Side-chain substitutions in a nanobody modelled against Peptidase E

The target was Peptidase E from Bacteroidota, possibly represented by a single domain, and the binder was a nanobody. Every structure and effect on binding reported here came from computation rather than experiment.

Target sequence: MKHLKYFTLLIVIPLLAFSVHKYYISLCEIEYVEEQKSIQITLGMFIDDLEVTLNKSNDTILNLATTDEVKNIDKYYKSYLNKHFKIIVNNKLQIYNYIGKEYDGDLVRFYLEITNIKSINSIEVINNCLFETFEDQENIIKIKANNINKTFYLNRKNDKGLLKF

Starting nanobody: QVQLVESGGGLVQAGGSLRLSCAASGFTSSLRNAAWFRRAPGKEREFVAAIIFEFGVAFYTDSVKGRFTISRDHAKNTVSLQMNSLRPEDTAVYYCAASTGYRLAEENYQYWGQGTRVTVSA

In silico complex, binder last:
């Protein structure tokens, strides 16, 4: 009698866990600062979404944004961004500088920079970060350049945005 | 402490429009996003729209895309939901919510208004 009661309770508990709606997004701002001849990039991802992705792809446990975070975490971040985040300016693929990162609540923010850009006639962004892990991932890109402010909503079906001036 | 107060609900004919408003008071400088949720009779509360303040980016559930517009007035500390082409299935209590984070899931909203009723008649 006692064991049947516990068995019934266990069956009910899984059903109560069902109804969580989740949004998978990243947030990126790209700004051309003409007086500095530079493109300045802030790329935000949710810490736990990125941790799932990096742990899986590297078969490891990185412990992002905790006291147990691996000391070489920037190596993993640079490798990941170089593969999944690309900028093309005036039809030329750019190499961006990894300035650093900041943990801000539930986000990690990456600061990236492209220098020596005298003018922009076109900019294309490819961002497929987190697409391999989350089917519903949406990568939002705001581009501010030449007095234009344009927003792209990227997903698995379209991982690039192009702005011509 | 943050307090949210909704207004603008009411009765409207199908095809009509309403504008909901959410006024925030108290220590609002830590808020990062606001959202509208709704609860139809006999249903669970569901996400309608959100705006992330820093980026000015809006999100919508599929059933309201193209009909509803969320916006923020920085100066007045208000968030609005313009609801056009209303349908009987939009009938619900609409709740304003706000968060200090960037996640849009219901459990991430710390502050909630009391709700405002919207009734759309056929």
């Amino acid at each position: 009698m006692k064991h049947l009661k516990y068995f019934t309770l266990l069956i009910v508990i899984p059903l109560l866990a069902f109804s969580v709606h989740k949004y998978y997004i990243s947030l990126c701002e790209i700004e051309y600062v003409e007086e500095q001849k530079s493109i300045q990039i802030t790329l935000g991802m949710f810490i736990d979404d990125l941790e799932v992705t990096l742990n899986k792809s590297n078969d490891t446990i990185l412990n992002l944004a905790t006291t147990d975070e691996v000391k070489n975490i920037d190596k993993y971040y640079k490798s990941y961004l170089n593969k999944h985040f690309k900028i093309i300016v005036n039809n030329k693929l750019q190499i961006y500088n990894y300035i650093g990162k900041e943990y801000d609540g539930d986000l990690v923010r990456f600061y990236l920079e492209i220098t020596n850009i005298k003018s922009i006639n076109s900019i294309e962004v490819i961002n497929n970060c987190l697409f391999e892990t989350f089917e519903d991932q949406e990568n939002i890109i705001k581009i501010k350049a030449n007095n234009i402010n344009k927003t792209f909503y990227l997903n698995r079906k379209n991982d690039k945005g192009l702005l011509k001036f | 402490q943050v307090q949210l107060v909704e207004s603008g609900g009411g009765l409207v004919q199908a095809g009509g429009s309403l504008r909901l408003s959410c006024a925030a008071s108290g220590f609002t400088s830590s808020l990062r996003n606001a959202a509208w949720f709704r609860r139809a009779p006999g249903k669970e509360r569901e996400f309608v729209a959100a705006i992330i303040f820093e980026f000015g980016v809006a999100f919508y559930t599929d059933s309201v895309k193209g009909r509803f517009t969320i916006s923020r007035d920085h100066a007045k500390n208000t968030v609005s939901l313009q609801m056009n082409s209303l349908r009987p299935e939009d009938t619900a209590v609409y709740y304003c919510a706000a968060s200090t984070g960037y996640r849009l899931a219901e459990e991430n909203y710390q502050y909630w208004g009391q709700g405002t009723r919207v009734t759309v008649s056929a």

Numbering ran sequentially along each chain, following no antibody scheme. The target site combined nonpolar strand residues (I25, L27, F46, L107 and I140) and the loop residue Y23 with acidic D48, D49, D104 and D106 and basic R109 and K142. The nanobody met it mainly through its binding loops CDR2 and CDR3. Each round altered the incumbent, meaning the best design so far.

1. The opening round combined V57Y in CDR2 with Y102W in CDR3. V57 had rested on target I140 and Y153, while Y102 lay against target F46 and L107 and hydrogen-bonded to R109. The pair pushed predicted binding sharply downward and was discarded. No reliable pose emerged; either larger side chain may have crowded the interface.

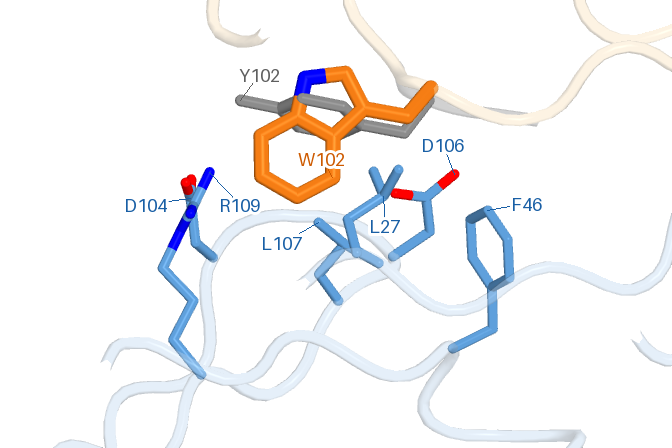
Y102W overlaid on the earlier pose near target F46, L107 and R109, with the old side chain gray, the new orange and target residues blue. Dashes in these pictures mark polar contacts in a single prediction; some don't hold up in repeat predictions, and the text doesn't count them.

2. I52V shortened a CDR2 side chain touching target L27, and R103L replaced a CDR3 arginine that contacted target F46 and formed a salt bridge with D49. Carrying both, the binder formed a far weaker predicted interaction than the incumbent. Its placement was uncertain, but leucine cannot pair with aspartate, making the lost charge a plausible cause.

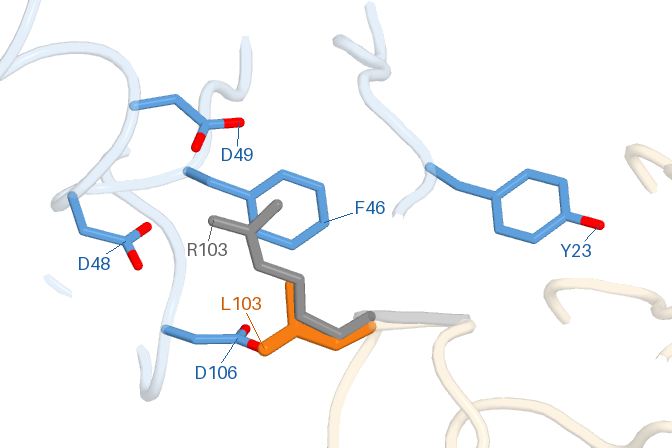
R103L overlaid on the earlier pose near target F46, D48 and D49.

3. G56Q and V57M altered neighbouring CDR2 residues, the glycine grazing target K142 and the valine contacting target I140 and Y153. The binder bearing them was predicted to stick about as well as the incumbent, which was retained. Q56 found no steady partner, and M57 kept only I140. Elsewhere, binder F55, F59 and Y102 gained contacts with target E29, Y23 and D104, respectively, perhaps offsetting the loss.

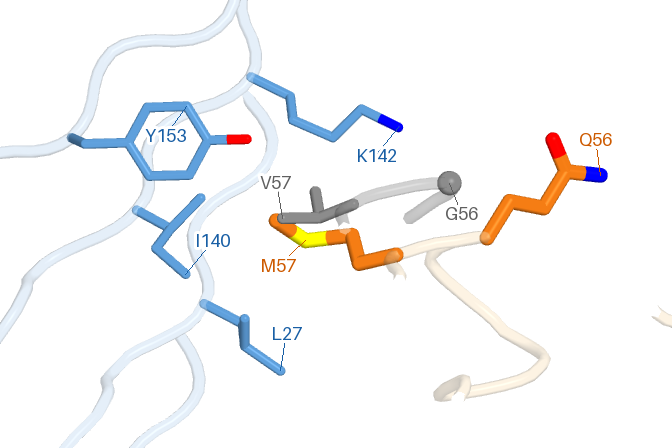
G56Q and V57M near target I140, K142 and Y153.

4. This round combined F55K, A58G and Y102N. F55 had covered target L27 and made a backbone hydrogen bond to K142, A58 had brushed target Y153, and Y102 had engaged target F46, L107 and R109. The substitutions greatly weakened computed binding, leaving no dependable pose. Removing two aromatic rings probably sacrificed nonpolar packing, and glycine may have loosened the backbone.

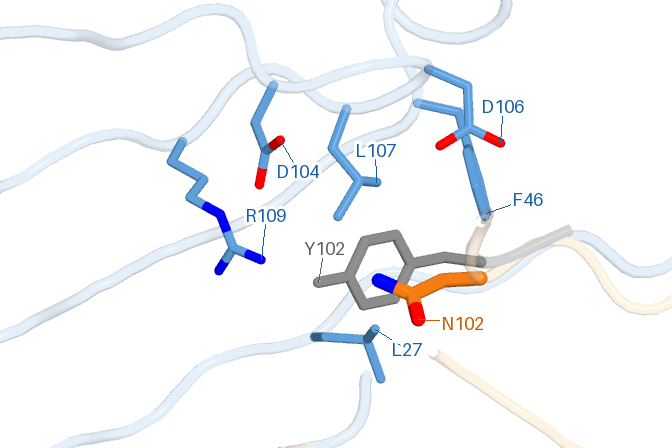
Y102N overlaid on the earlier pose near target F46, L107 and R109.

5. Y102E and R103W replaced both residues lying on target F46, whose polar partners were target R109 and D49, respectively. Together they severely weakened predicted binding to the target. The new contacts could not be assigned, but adding a negative charge and removing a positive one probably suited the nearby aspartates poorly.

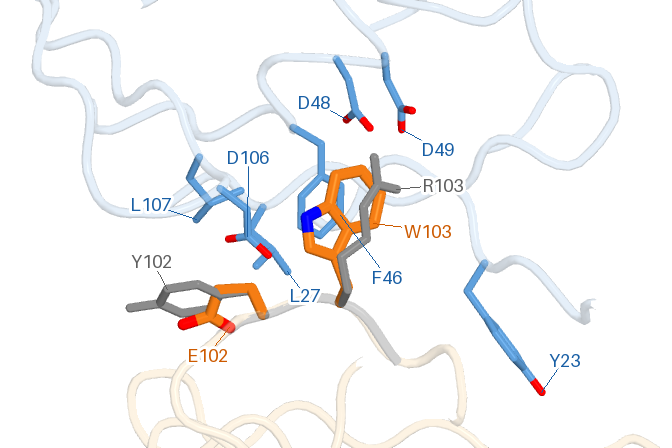
Y102E and R103W overlaid on the earlier pose near target F46, D49 and D106.

6. R103I replaced the arginine contacting target F46 and D49, while L104Y enlarged the leucine against target Y23. These substitutions drove modelled binding steeply downward, and the binder could not be placed with confidence. As in round 2, a nonpolar side chain at position 103 could not supply the salt bridge, although the bulkier tyrosine may also have contributed.

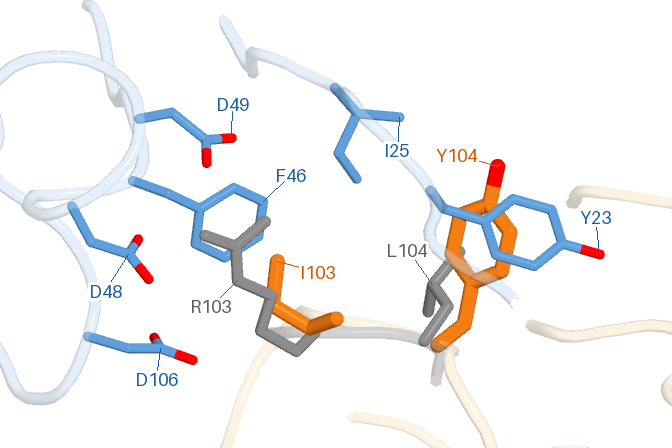
R103I and L104Y overlaid on the earlier pose near target Y23, F46 and D49.

7. Y102I and L104I put isoleucines in place of the tyrosine at target F46, L107 and R109 and the leucine at target Y23. With both, the binder's computed interaction was far weaker than the incumbent's, and its pose was unreliable. Nonpolar character alone appeared insufficient: isoleucine lacks tyrosine's ring and hydroxyl, and branches closer to the backbone than leucine.

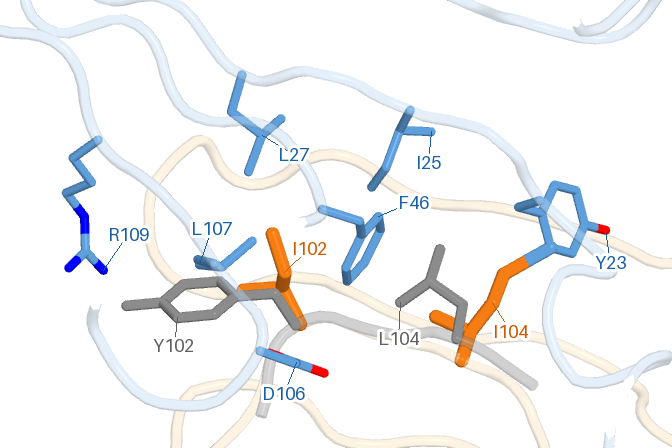
Y102I and L104I near target Y23, F46, L107 and R109.

8. I52L and F55E changed the two CDR2 residues resting on target L27, and L104Y again changed the contact with target Y23. The resulting binder was predicted to stick far worse than the incumbent. No trustworthy pose was obtained. A carboxylate against leucine would be costly to bury, though this cost could not be separated from the other substitutions.

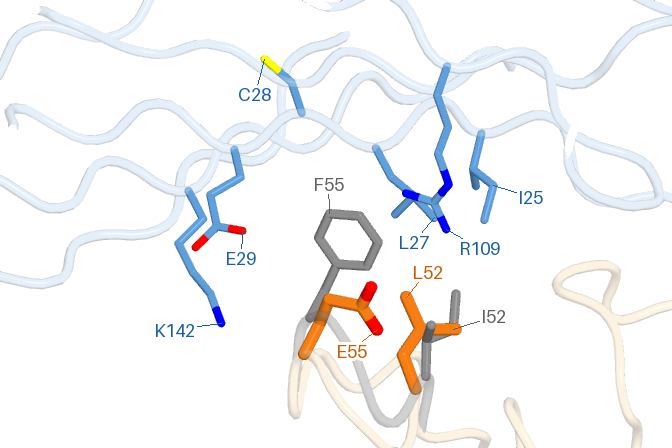
F55E and I52L overlaid on the earlier pose near target L27, E29 and K142.

9. E54W, Y102K and A105S came together. E54 had formed a salt bridge with target R109, which Y102 also hydrogen-bonded, and A105 had only skimmed target H21. The set greatly weakened predicted binding and left the pose unresolved. Depriving R109 of both partners while placing a positive lysine nearby offered a likely explanation.

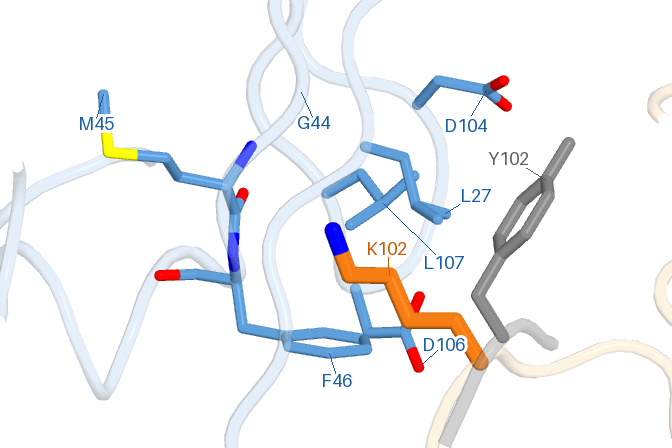
Y102K overlaid on the earlier pose near target F46, D104 and L107.

10. G56T and V57I modified the residues beside target K142, I140 and Y153, while R103S shortened the side chain reaching target F46 and D49. The combination weakened modelled binding to the target by a wide margin, with no reliable pose. Because positions 56 and 57 had tolerated other substitutions in round 3, suspicion fell mainly on the loss of arginine.

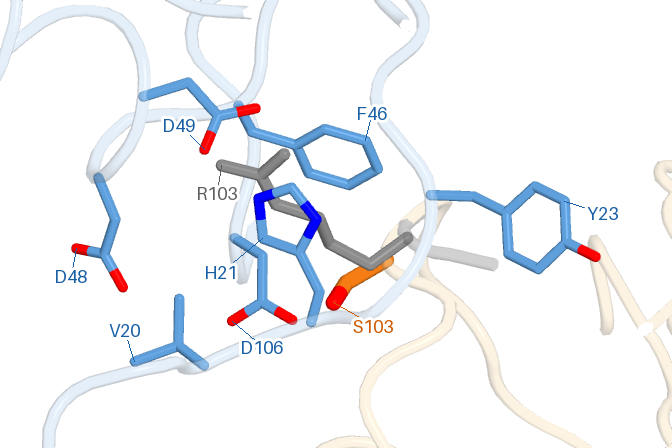
R103S near target F46, D48 and D49.

11. G56D and G101L gave side chains to two glycines that had scarcely reached target K142 and D106, respectively. The pair pushed predicted binding strongly upward, and this variant became the incumbent. D56 formed a salt bridge and a backbone hydrogen bond with K142, while L101 settled against target G105 and D106. Binder Y102 gained packing and a hydrogen bond with target D104, and R103 a hydrogen bond to the backbone of target Y23, although V57 lost target Y153. Charge pairing, added surface contact and stiffer loops could all have helped; neither substitution was tested alone.

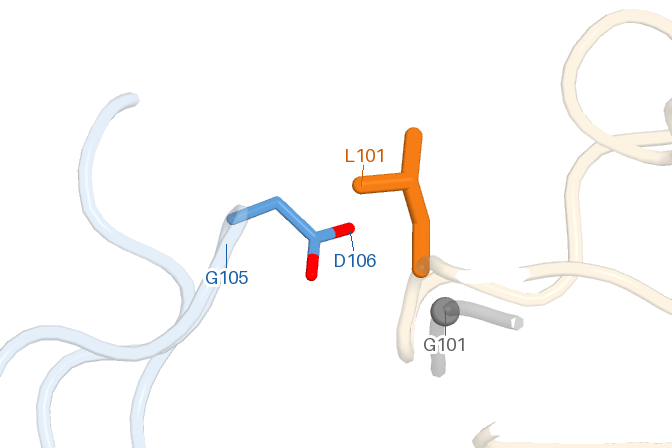
G101L near target G105 and D106.

12. L101K, R103K and L104F all fell in CDR3. L101 had contacted target G105 and D106, and L104 target Y23 and I25; R103 had bridged target D48 and D49 and also contacted K22, Y23, F46 and D106. Carrying all three, the binder formed a weaker predicted interaction than the incumbent. K101 kept only D106 and F104 only Y23, while K103 still paired with D48 but lost D49 and the Y23 backbone bond. Lysine's single amino group probably could not reproduce arginine's wider network, though reduced packing may also have mattered.

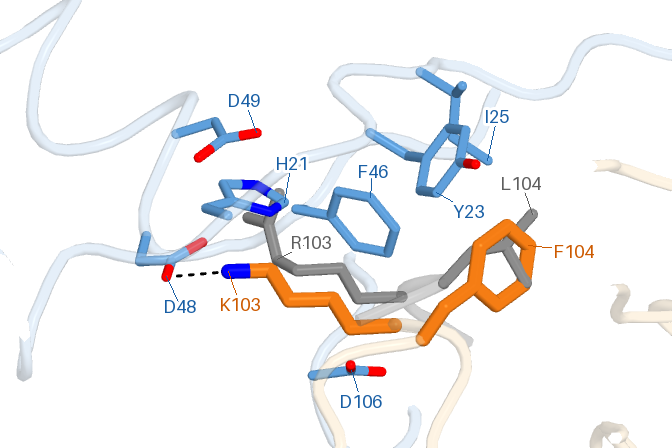
R103K and L104F near target Y23, F46, D48 and D49.

13. This round introduced E54D, A58T and A105I. E54 had paired with target R109 while lying near the like-charged D104, and the alanines had lightly touched target Y153 and H21, respectively. The binder bearing these substitutions was predicted to stick better than the incumbent and replaced it. D54 kept the same charged neighbours, T58 had no steady target contact, and I105 leaned on target K22. Packing against the lysine's hydrocarbon stem may have supplied the gain, but the individual contributions were not isolated.

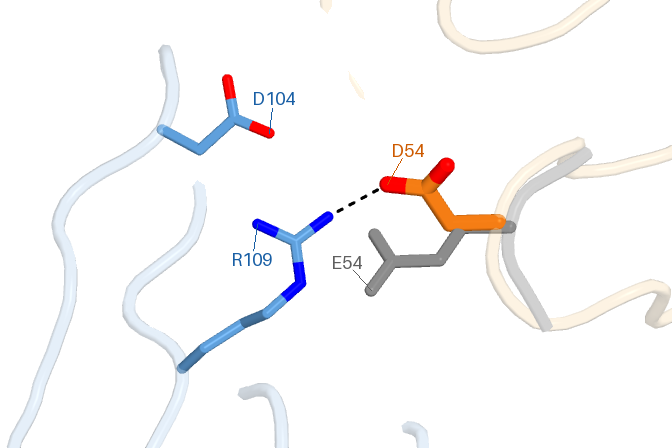
E54D near target D104 and R109.

14. L101N and L104W replaced two leucines, one against target G105 and D106 and the other against target Y23. The pair weakened computed binding and was not kept. N101 retained only D106. W104 reached target I25 as well as Y23, but framework F47 lost target Y23, I52 lost target L27, and F55 exchanged target T42 for E29. The large indole may have shifted the binder, or asparagine may have covered the target loop less well.

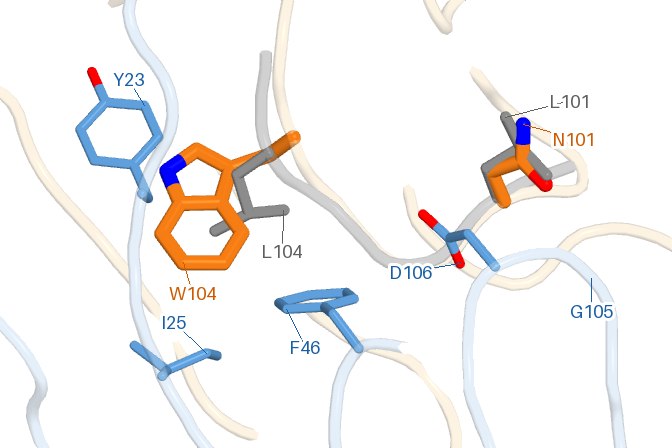
L104W and L101N near target Y23, I25, G105 and D106.

15. R32K changed a CDR1 residue salt-bridged to target D104, and L104P changed the leucine on target Y23. These substitutions weakened predicted binding to the target, so the incumbent stood. Both new residues kept those partners, leaving the result unexplained by their own contacts. Elsewhere, binder F59 gained target Y23 but Y102 lost target F46, possibly because proline reshaped CDR3.

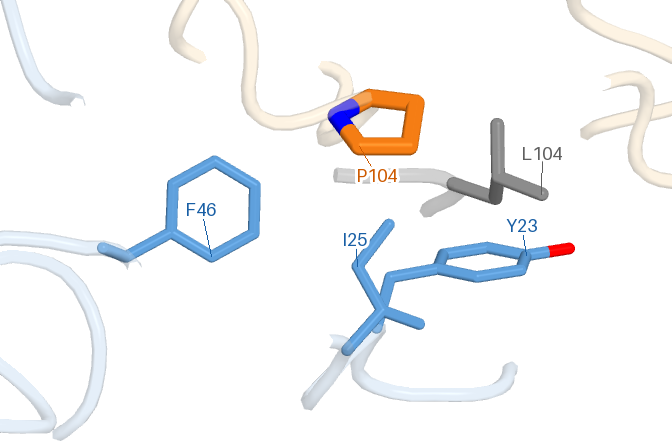
L104P near target Y23, I25 and F46.

The best design was that of round 13, carrying E54D, G56D, A58T, G101L and A105I. It was predicted to bind far better than the starting nanobody, with a confidently modelled interface.

Final nanobody: QVQLVESGGGLVQAGGSLRLSCAASGFTSSLRNAAWFRRAPGKEREFVAAIIFDFDVTFYTDSVKGRFTISRDHAKNTVSLQMNSLRPEDTAVYYCAASTLYRLIEENYQYWGQGTRVTVSA

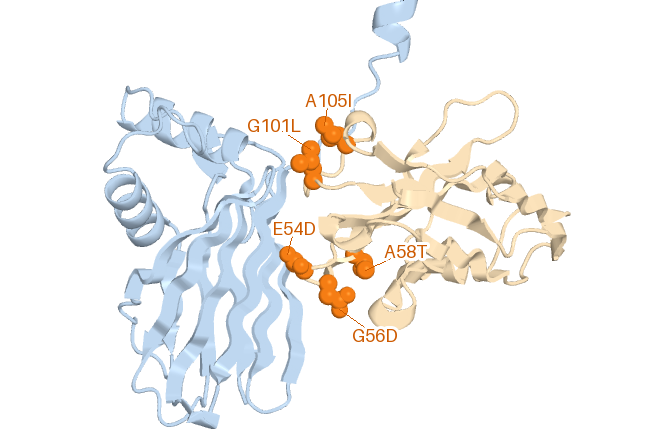
The final complex, with the target pale blue, the binder pale orange and side chains differing from the start as orange spheres.

Overall, the predictions favored a CDR3 built around Y102 and R103. The tyrosine packed against target F46 and L107 and hydrogen-bonded to D104 and R109, while the arginine lay on target F46 and paired with D48 and D49. Around them, the preferred designs placed aliphatic side chains against target loops: L101 on G105 and D106, L104 on Y23, and I105 on K22. In CDR2, they kept nonpolar I52, F55, V57 and F59 over target I25, L27 and I140, with acidic residues at 54 and 56 near target R109 and K142. Binder R32 and F47 added contacts with target D104 and Y23, respectively.

The predictions disfavored every variant that replaced binder Y102, R103 or L104, altered I52, put a charge at 55 or made L101 polar, although each such substitution came with others. Predicted gains came from sets that preserved this core while enlarging glycines and alanines that had barely reached the target.